Q: The target is a histidine kinase from the Terrabacteria group, possibly a single domain of it: MGIFLTSSDELYSFVKDEFGETDNYLIAMKHNSFAKSLLKATISTIYRNMDSSRNFILYFDEKGIHEKEMSFSDKSPFVLIPWNEIEEFTEDEKWNKVILKVNHLGKVYGYEIPFNGRIMKGNKERYNILHENSYHRLD

The starting nanobody is: QLQLVESGGGLVQAGGSMRLSCAASGFGNINAMGWHRQAPGKQRELVAKIYGGTTYYDDSVKGRFTISRDNTKNTVYLQMNSLKVEDTAVYYCAAISYDGNRWRAYWGQGTQVTVSS

Structure prediction before any mutation:
């Protein structure tokens, strides 16, 4: 039986087992930047498709962004996106979420970080901590 | 022009002390400053970071190095005590700034520190 991450407490425990006790993570839904026009016209459809299988754990440290899709097995590794390979990193904060855009070697990834939701509990507080600590970036 | 200029490097005997300086000019706001180092044939590594009044140190320098910032200048310092041959590297100043939308990283040109036995 794989571990099903069905609550924020289970996600905390999973991250703790991987990285130790930390607030340096976010639960995200990933977008392609090319979906801007589709997102405007069919936001609920795009949002539902992303919700069904596309939640990600993002862990931040001095090396970069460690990314893992939650629909993979617990044994699959986090993939490191090194800070020195990130050409652009932006924030667009809304009342109920923040959108992070990451340009990694010319390919742009959008991460939606909702502040509400069962597995999203704690995202706002963790985002504020990460923002205040510059995402632990020094590259 | 935004600039980071390191100074204070050179040759020092093991057990000695050295102070590095990094002057930042042209910045409106600096969220964090810090020091990395790169020894020959090795990857660049974080040494120390300062954000507001909070400091972070790599375990290899903790207790020997002190990072500080001059409140009247955009200048960060690295006081290096009890230097070891293993501390020999090019030391790079880094700054991280957020402009209300984008995070940017800036690097100095580096200053050589050589610790002789």
């Amino acid at each position: 039986m794989g571990i099903f991450l069905t609550s924020s407490d289970e996600l905390y425990s999973f991250v703790k087992d991987e990285f130790g006790e930390t607030d340096n993570y976010l639960i995200a839904m990933k977008h392609n930047s090319f979906a801007k026009s589709l997102l405007k016209a069919t936001i609920s459809t795009i949002y539902r498709n992303m919700d069904s299988s596309r939640n990600f754990i993002l862990y931040f440290d001095e090396k970069g962004i460690h990314e893992k899709e939650m629909s993979f097995s617990d044994k699959s590794p986090f993939v490191l996106i090194p800070w020195n390979e990130i050409e652009e990193f932006t924030e667009d904060e809304k009342w109920n979420k923040v959108i992070l855009k990451v340009n990694h070697l010319g390919k742009v990834y959008g991460y939606e970080i909702p502040f509400n939701g069962r597995i999203m509990k704690g995202n706002k507080e963790r985002y504020n901590i990460l923002h205040e600590n510059s995402y632990h970036r020094l590259d | 022009q935004l600039q980071l200029v390191e100074s204070g490097g050179g040759l020092v005997q093991a057990g000695g002390s050295m102070r590095l300086s990094c002057a930042a000019s042209g910045f409106g706001n600096i969220n964090a400053m810090g020091w990395h180092r790169q020894a020959p044939g090795k990857q660049r590594e974080l040494v120390a970071k300062i954000y507001g009044g909070t400091t972070y140190y790599d375990d290899s320098v903790k207790g020997r190095f002190t990072i500080s910032r001059d409140n009247t200048k955009n200048t960060v310092y690295l006081q290096m005590n009890s230097l070891k041959v293993e501390d020999t590297a090019v030391y790079y100043c880094a700054a991280i700034s957020y402009d209300g939308n984008r995070w940017r990283a800036y690097w100095g040109q580096g200053t050589q520190v050589t610790v002789s036995s």

A: All structures and outcomes here are computed predictions, not measurements.

Q: Numbering each chain sequentially, the first step is K49F in the binder's CDR2. What happens?

A: Predicted binding is greatly reduced. In the parent, meaning the best design so far, K49 hydrogen-bonds to the backbone of target N133 and rests against target L138. The variant has no reliable pose. Phenylalanine has neither a charge nor a side-chain donor, so the loss may reflect a need for a polar group here.

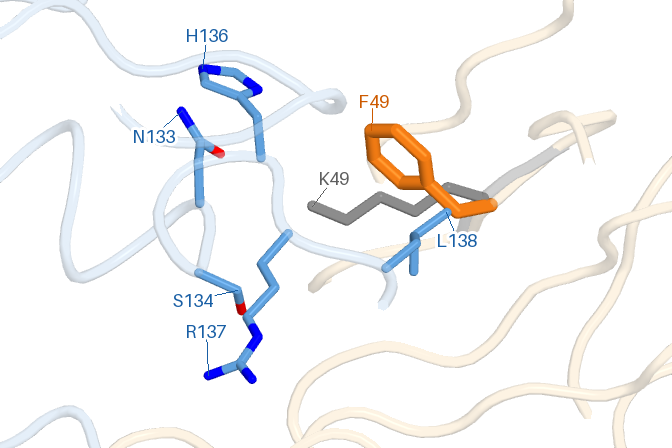
K49F is laid onto the parent's pose, with the old side chain gray, the new one orange and target residues, including N133 and L138, blue. These views use one predicted model apiece and draw its polar contacts as dashes; some don't hold up in repeat predictions, and the text doesn't count them.

Q: And K49I at the same position?

A: It ranks worse than the parent and cannot be placed with confidence. Isoleucine is hydrophobic like the stem of lysine, but cannot bond to the backbone of target N133. That suggests the amino group matters, and K49 stays.

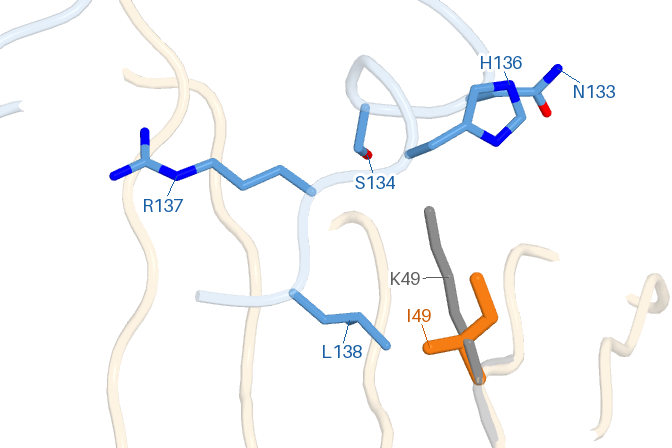
K49I is overlaid on the parent's pose beside target N133, S134 and L138.

Q: What about Y51K/W103S, in CDR2 and CDR3?

A: The pair brings a large predicted loss. Binder Y51 only grazes target E132 and N133. Binder W103, however, lies against target F89, E91, H131, S134 and Y135, hydrogen-bonds to E91 and pairs its backbone with that of F89. No dependable pose emerges for the variant. Trading the broad indole for a small serine is the likelier cause, though the mutations are not separated.

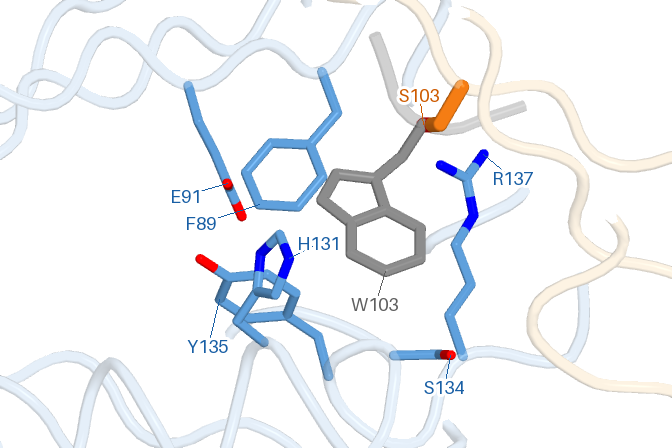
W103S is laid onto the parent's pose among target F89, E91, H131 and Y135.

Q: How does N31Q/A105L fare, in CDR1 and CDR3?

A: Predicted binding is reduced. Both binder residues sit at the rim, N31 just reaching target S134 and A105 brushing target R137 and D139. The larger replacements might crowd that edge, but the variant's placement is uncertain, and neither mutation can be singled out.

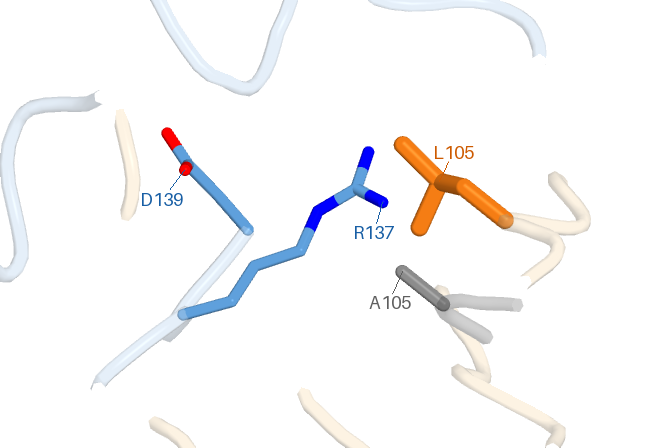
A105L is shown with target R137 and D139.

Q: What does Y98N do in CDR3?

A: It gives a predicted loss. Binder Y98 hydrogen-bonds to target E91 and leans on both E91 and H131. Asparagine can form hydrogen bonds too, but it is shorter and has no ring, so it probably cannot span the same surface. There is no trustworthy pose to confirm this.

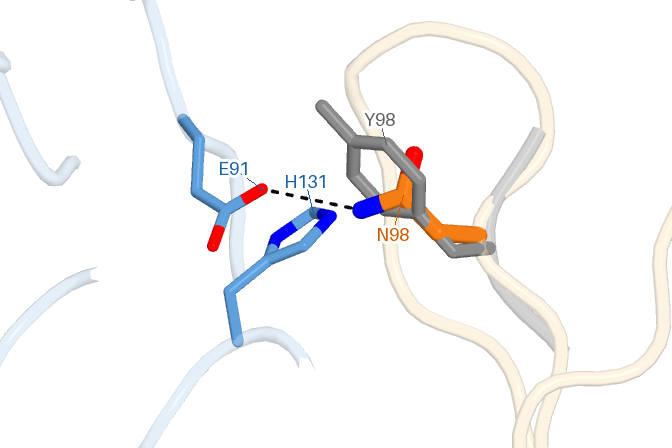
Y98N appears beside target E91 and H131.

Q: Back in CDR1, what comes of N31D alone?

A: The design ranks far worse, with no settled pose. Aspartate is about the size of asparagine but negatively charged, so charge is a possible cause. The faint contact between binder N31 and target S134 does not explain a loss this large.

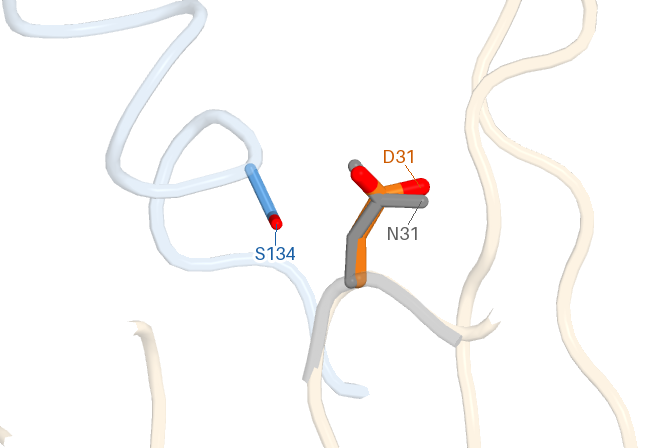
N31D is overlaid on the parent's pose next to target S134.

Q: And Y98A in CDR3?

A: Predicted binding is sharply reduced, and the variant cannot be reliably positioned. Alanine has neither the ring that meets target H131 nor a group to bond with target E91. Asparagine costs less here, perhaps because it retains some bulk and polarity.

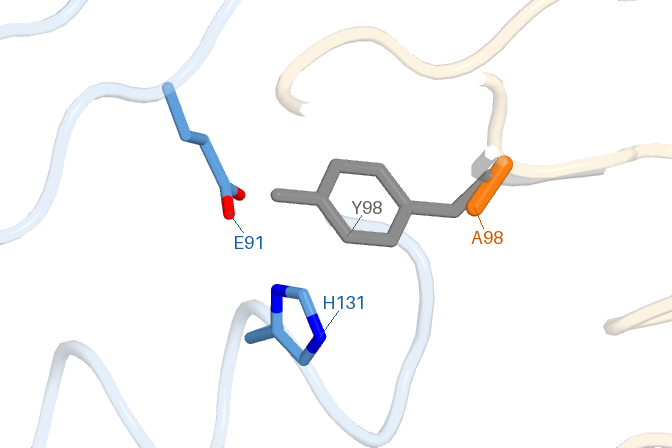
Y98A is laid onto the parent's pose with target E91 and H131.

Q: What is the effect of K49L/Y51K, both in CDR2?

A: This variant ranks far worse, so the starting design is still the parent. Leucine cannot make the hydrogen bond from binder K49 to target N133, and without a credible pose it is unclear what the new lysine at 51 touches. The result fits the other hydrophobic replacements at 49, although Y51K may contribute.

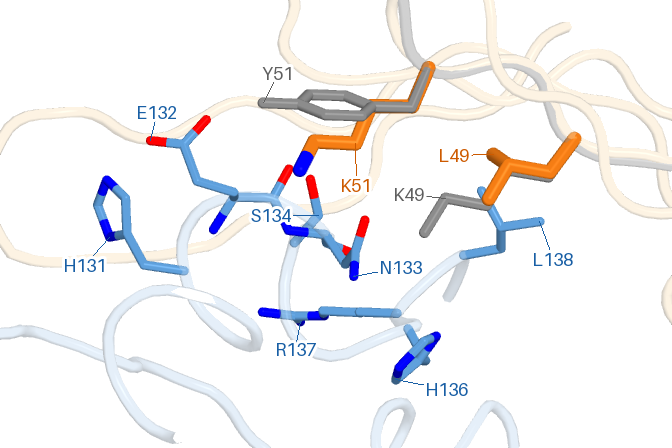
K49L/Y51K is superimposed on the parent's pose near target E132, N133 and L138.

Q: How about A32K/Y51R, in CDR1 and CDR2?

A: That is a large predicted gain, and it becomes the parent. Binder A32 hardly reaches target S134, whereas K32 hydrogen-bonds to S134 and the backbone of R137 and forms a salt bridge with D139. Binder R51 turns tyrosine's glancing contact into hydrogen bonds with target N133 and the backbone of E132.

Other binder residues adjust. K49 gains a salt bridge to target D139 and framework L46 settles against that aspartate, both leaving target L138. N101 gains packing against target E91 while Y98 loses it. Placing lysines around the target's terminal aspartate plausibly helps, but the credit belongs to the pair of mutations.

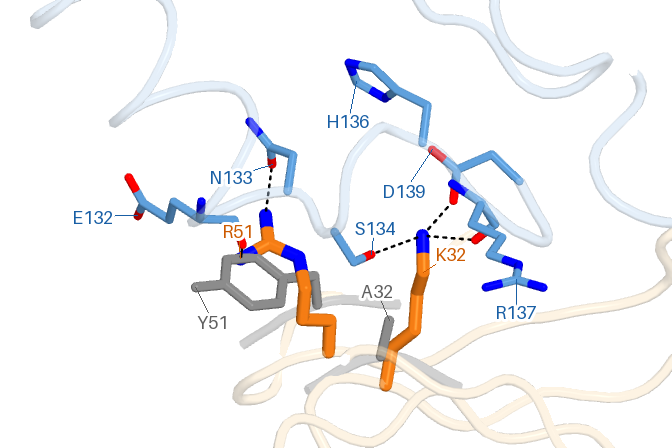
A32K/Y51R is shown with target E132, N133, S134, R137 and D139.

Q: On this parent, what does Y98V do in CDR3?

A: It ranks far worse and yields no convincing pose. The parent's Y98 still hydrogen-bonds to target E91 and touches target H131. Valine is short, branched and nonpolar. Together with asparagine and alanine, it suggests that this position needs tyrosine's reach, with its ring, its hydroxyl or both.

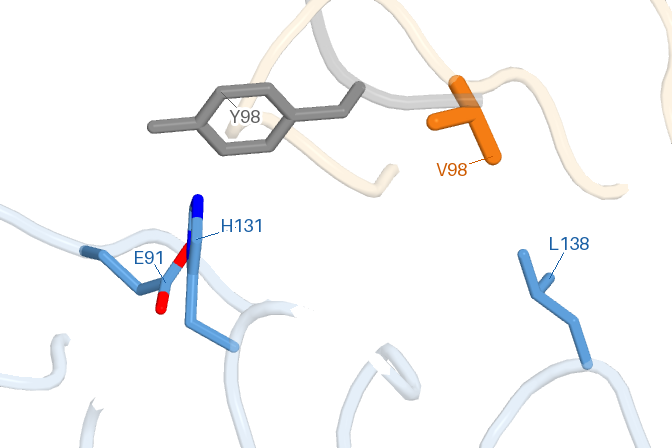
Y98V is drawn with target E91, H131 and L138.

Q: And I96D/A105S, also in CDR3?

A: A large predicted loss follows. Binder I96 sits against target R137 and L138, and binder A105 against R137. Both mutations make this patch more polar, and burying an aspartate beside leucine would be costly even with an arginine nearby. That remains an inference, since the pose is unresolved and neither change is tested alone.

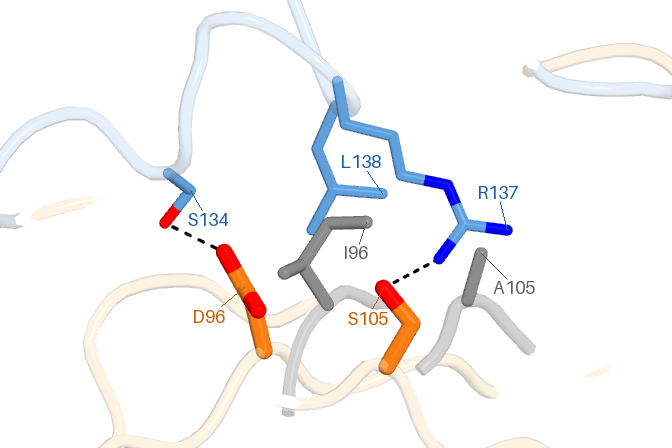
I96D/A105S appears with target S134, R137 and L138.

Q: What happens with W103N in the same loop?

A: Predicted binding is greatly reduced, with no reliable placement. Asparagine cannot cover the surface that tryptophan spans, from the target's strand at F89 and E91 across to H131 and Y135. Backbone pairing is still chemically possible, so this single mutation points to the indole itself as an anchor.

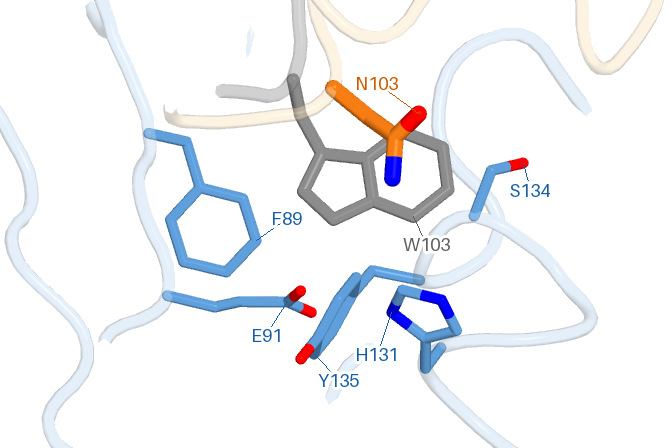
W103N is laid onto the parent's pose amid target F89, E91, H131 and Y135.

Q: How does I96L in CDR3 compare?

A: It ranks better and is carried forward. Leucine keeps the contact with target R137 but gives up L138, while binder A105 shifts from R137 to L138. Binder N101 loses its packing against target E91, and W103 its contact with target H131. A differently branched hydrophobe of the same size may fit more comfortably, but the contacts do not clearly explain the gain.

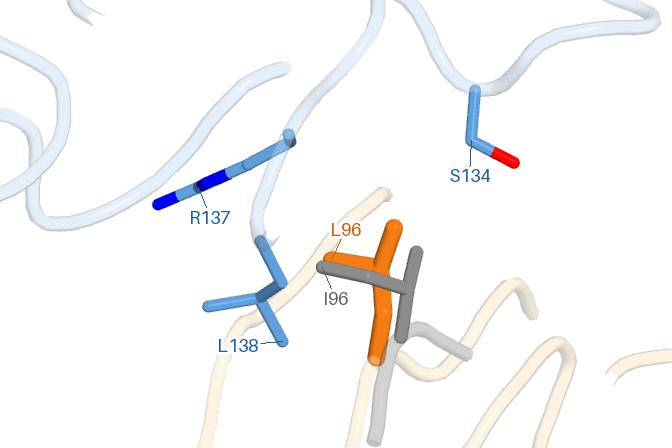
I96L is shown beside target S134, R137 and L138.

Q: What about reversing a charge in CDR2 with R51E?

A: Predicted binding is improved, making this the new parent. Arginine's hydrogen bond to the backbone of target E132 gives way to one from glutamate to target S134. Binder L96 now meets target L138, and binder W103 regains target H131. The glutamate lies close to the like-charged target D139, but the new bond and packing may outweigh that, and binder K32 and K49 may soften the repulsion.

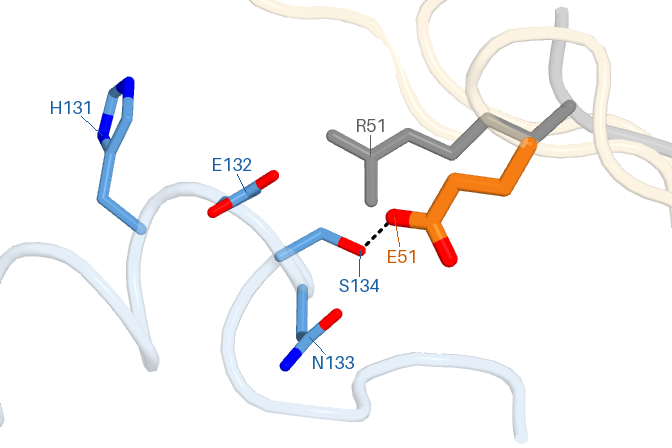
R51E is drawn with target H131, E132, N133 and S134.

Q: And K32L/E51Y, in CDR1 and CDR2?

A: The predicted loss is large, and the parent is kept. Leucine cannot reproduce the salt bridge from binder K32 to target D139 or its hydrogen bond to the R137 backbone. Restoring tyrosine at 51 also removes the carboxylate that bonds to target S134. The variant has no dependable pose, and either mutation or both could be responsible.

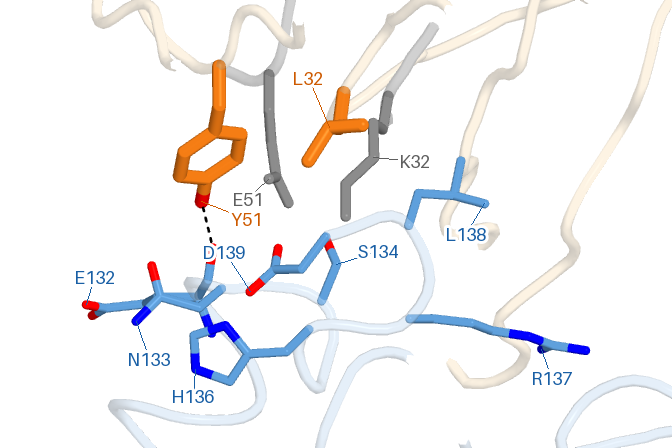
K32L/E51Y appears with target S134, R137 and D139.

Q: Which design ranks best overall?

A: The one carrying A32K/Y51E/I96L, which ranks far better than the start and has a confidently predicted interface. Its sequence is: QLQLVESGGGLVQAGGSMRLSCAASGFGNINKMGWHRQAPGKQRELVAKIEGGTTYYDDSVKGRFTISRDNTKNTVYLQMNSLKVEDTAVYYCAALSYDGNRWRAYWGQGTQVTVSS

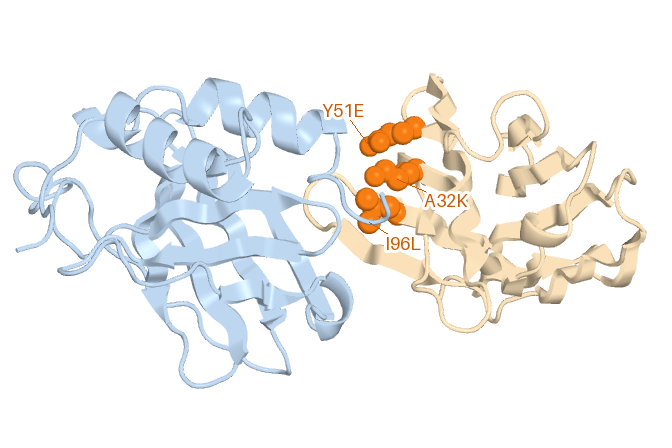
The whole final complex is shown with the target pale blue, the binder pale orange and the side chains that differ from the start as orange spheres.

Q: So what does this target want from a binder?

A: The predictions favor a CDR3 that runs along the target's strand from E88 to E91. Binder N101 and W103 pair backbones with target E91 and F89, and binder R102 forms a salt bridge with target E88. Large aromatics that can donate hydrogen bonds, Y98 and W103, link target E91 to the helix at H131.

At the target's tail, they favor packing around L138 from binder L96, A105 and framework H36 and W107, with leucine preferred to isoleucine at 96. Lysines at binder 32 and 49 pair with target D139. Binder position 51 appears to suit a hydrogen-bonding side chain, with glutamate ahead of arginine.

The predictions argue against shrinking binder Y98 or W103, making 49 hydrophobic or putting aspartate at 31. On the weaker evidence of paired mutations, they also disfavor removing the lysine at 32 and making 96 and 105 polar.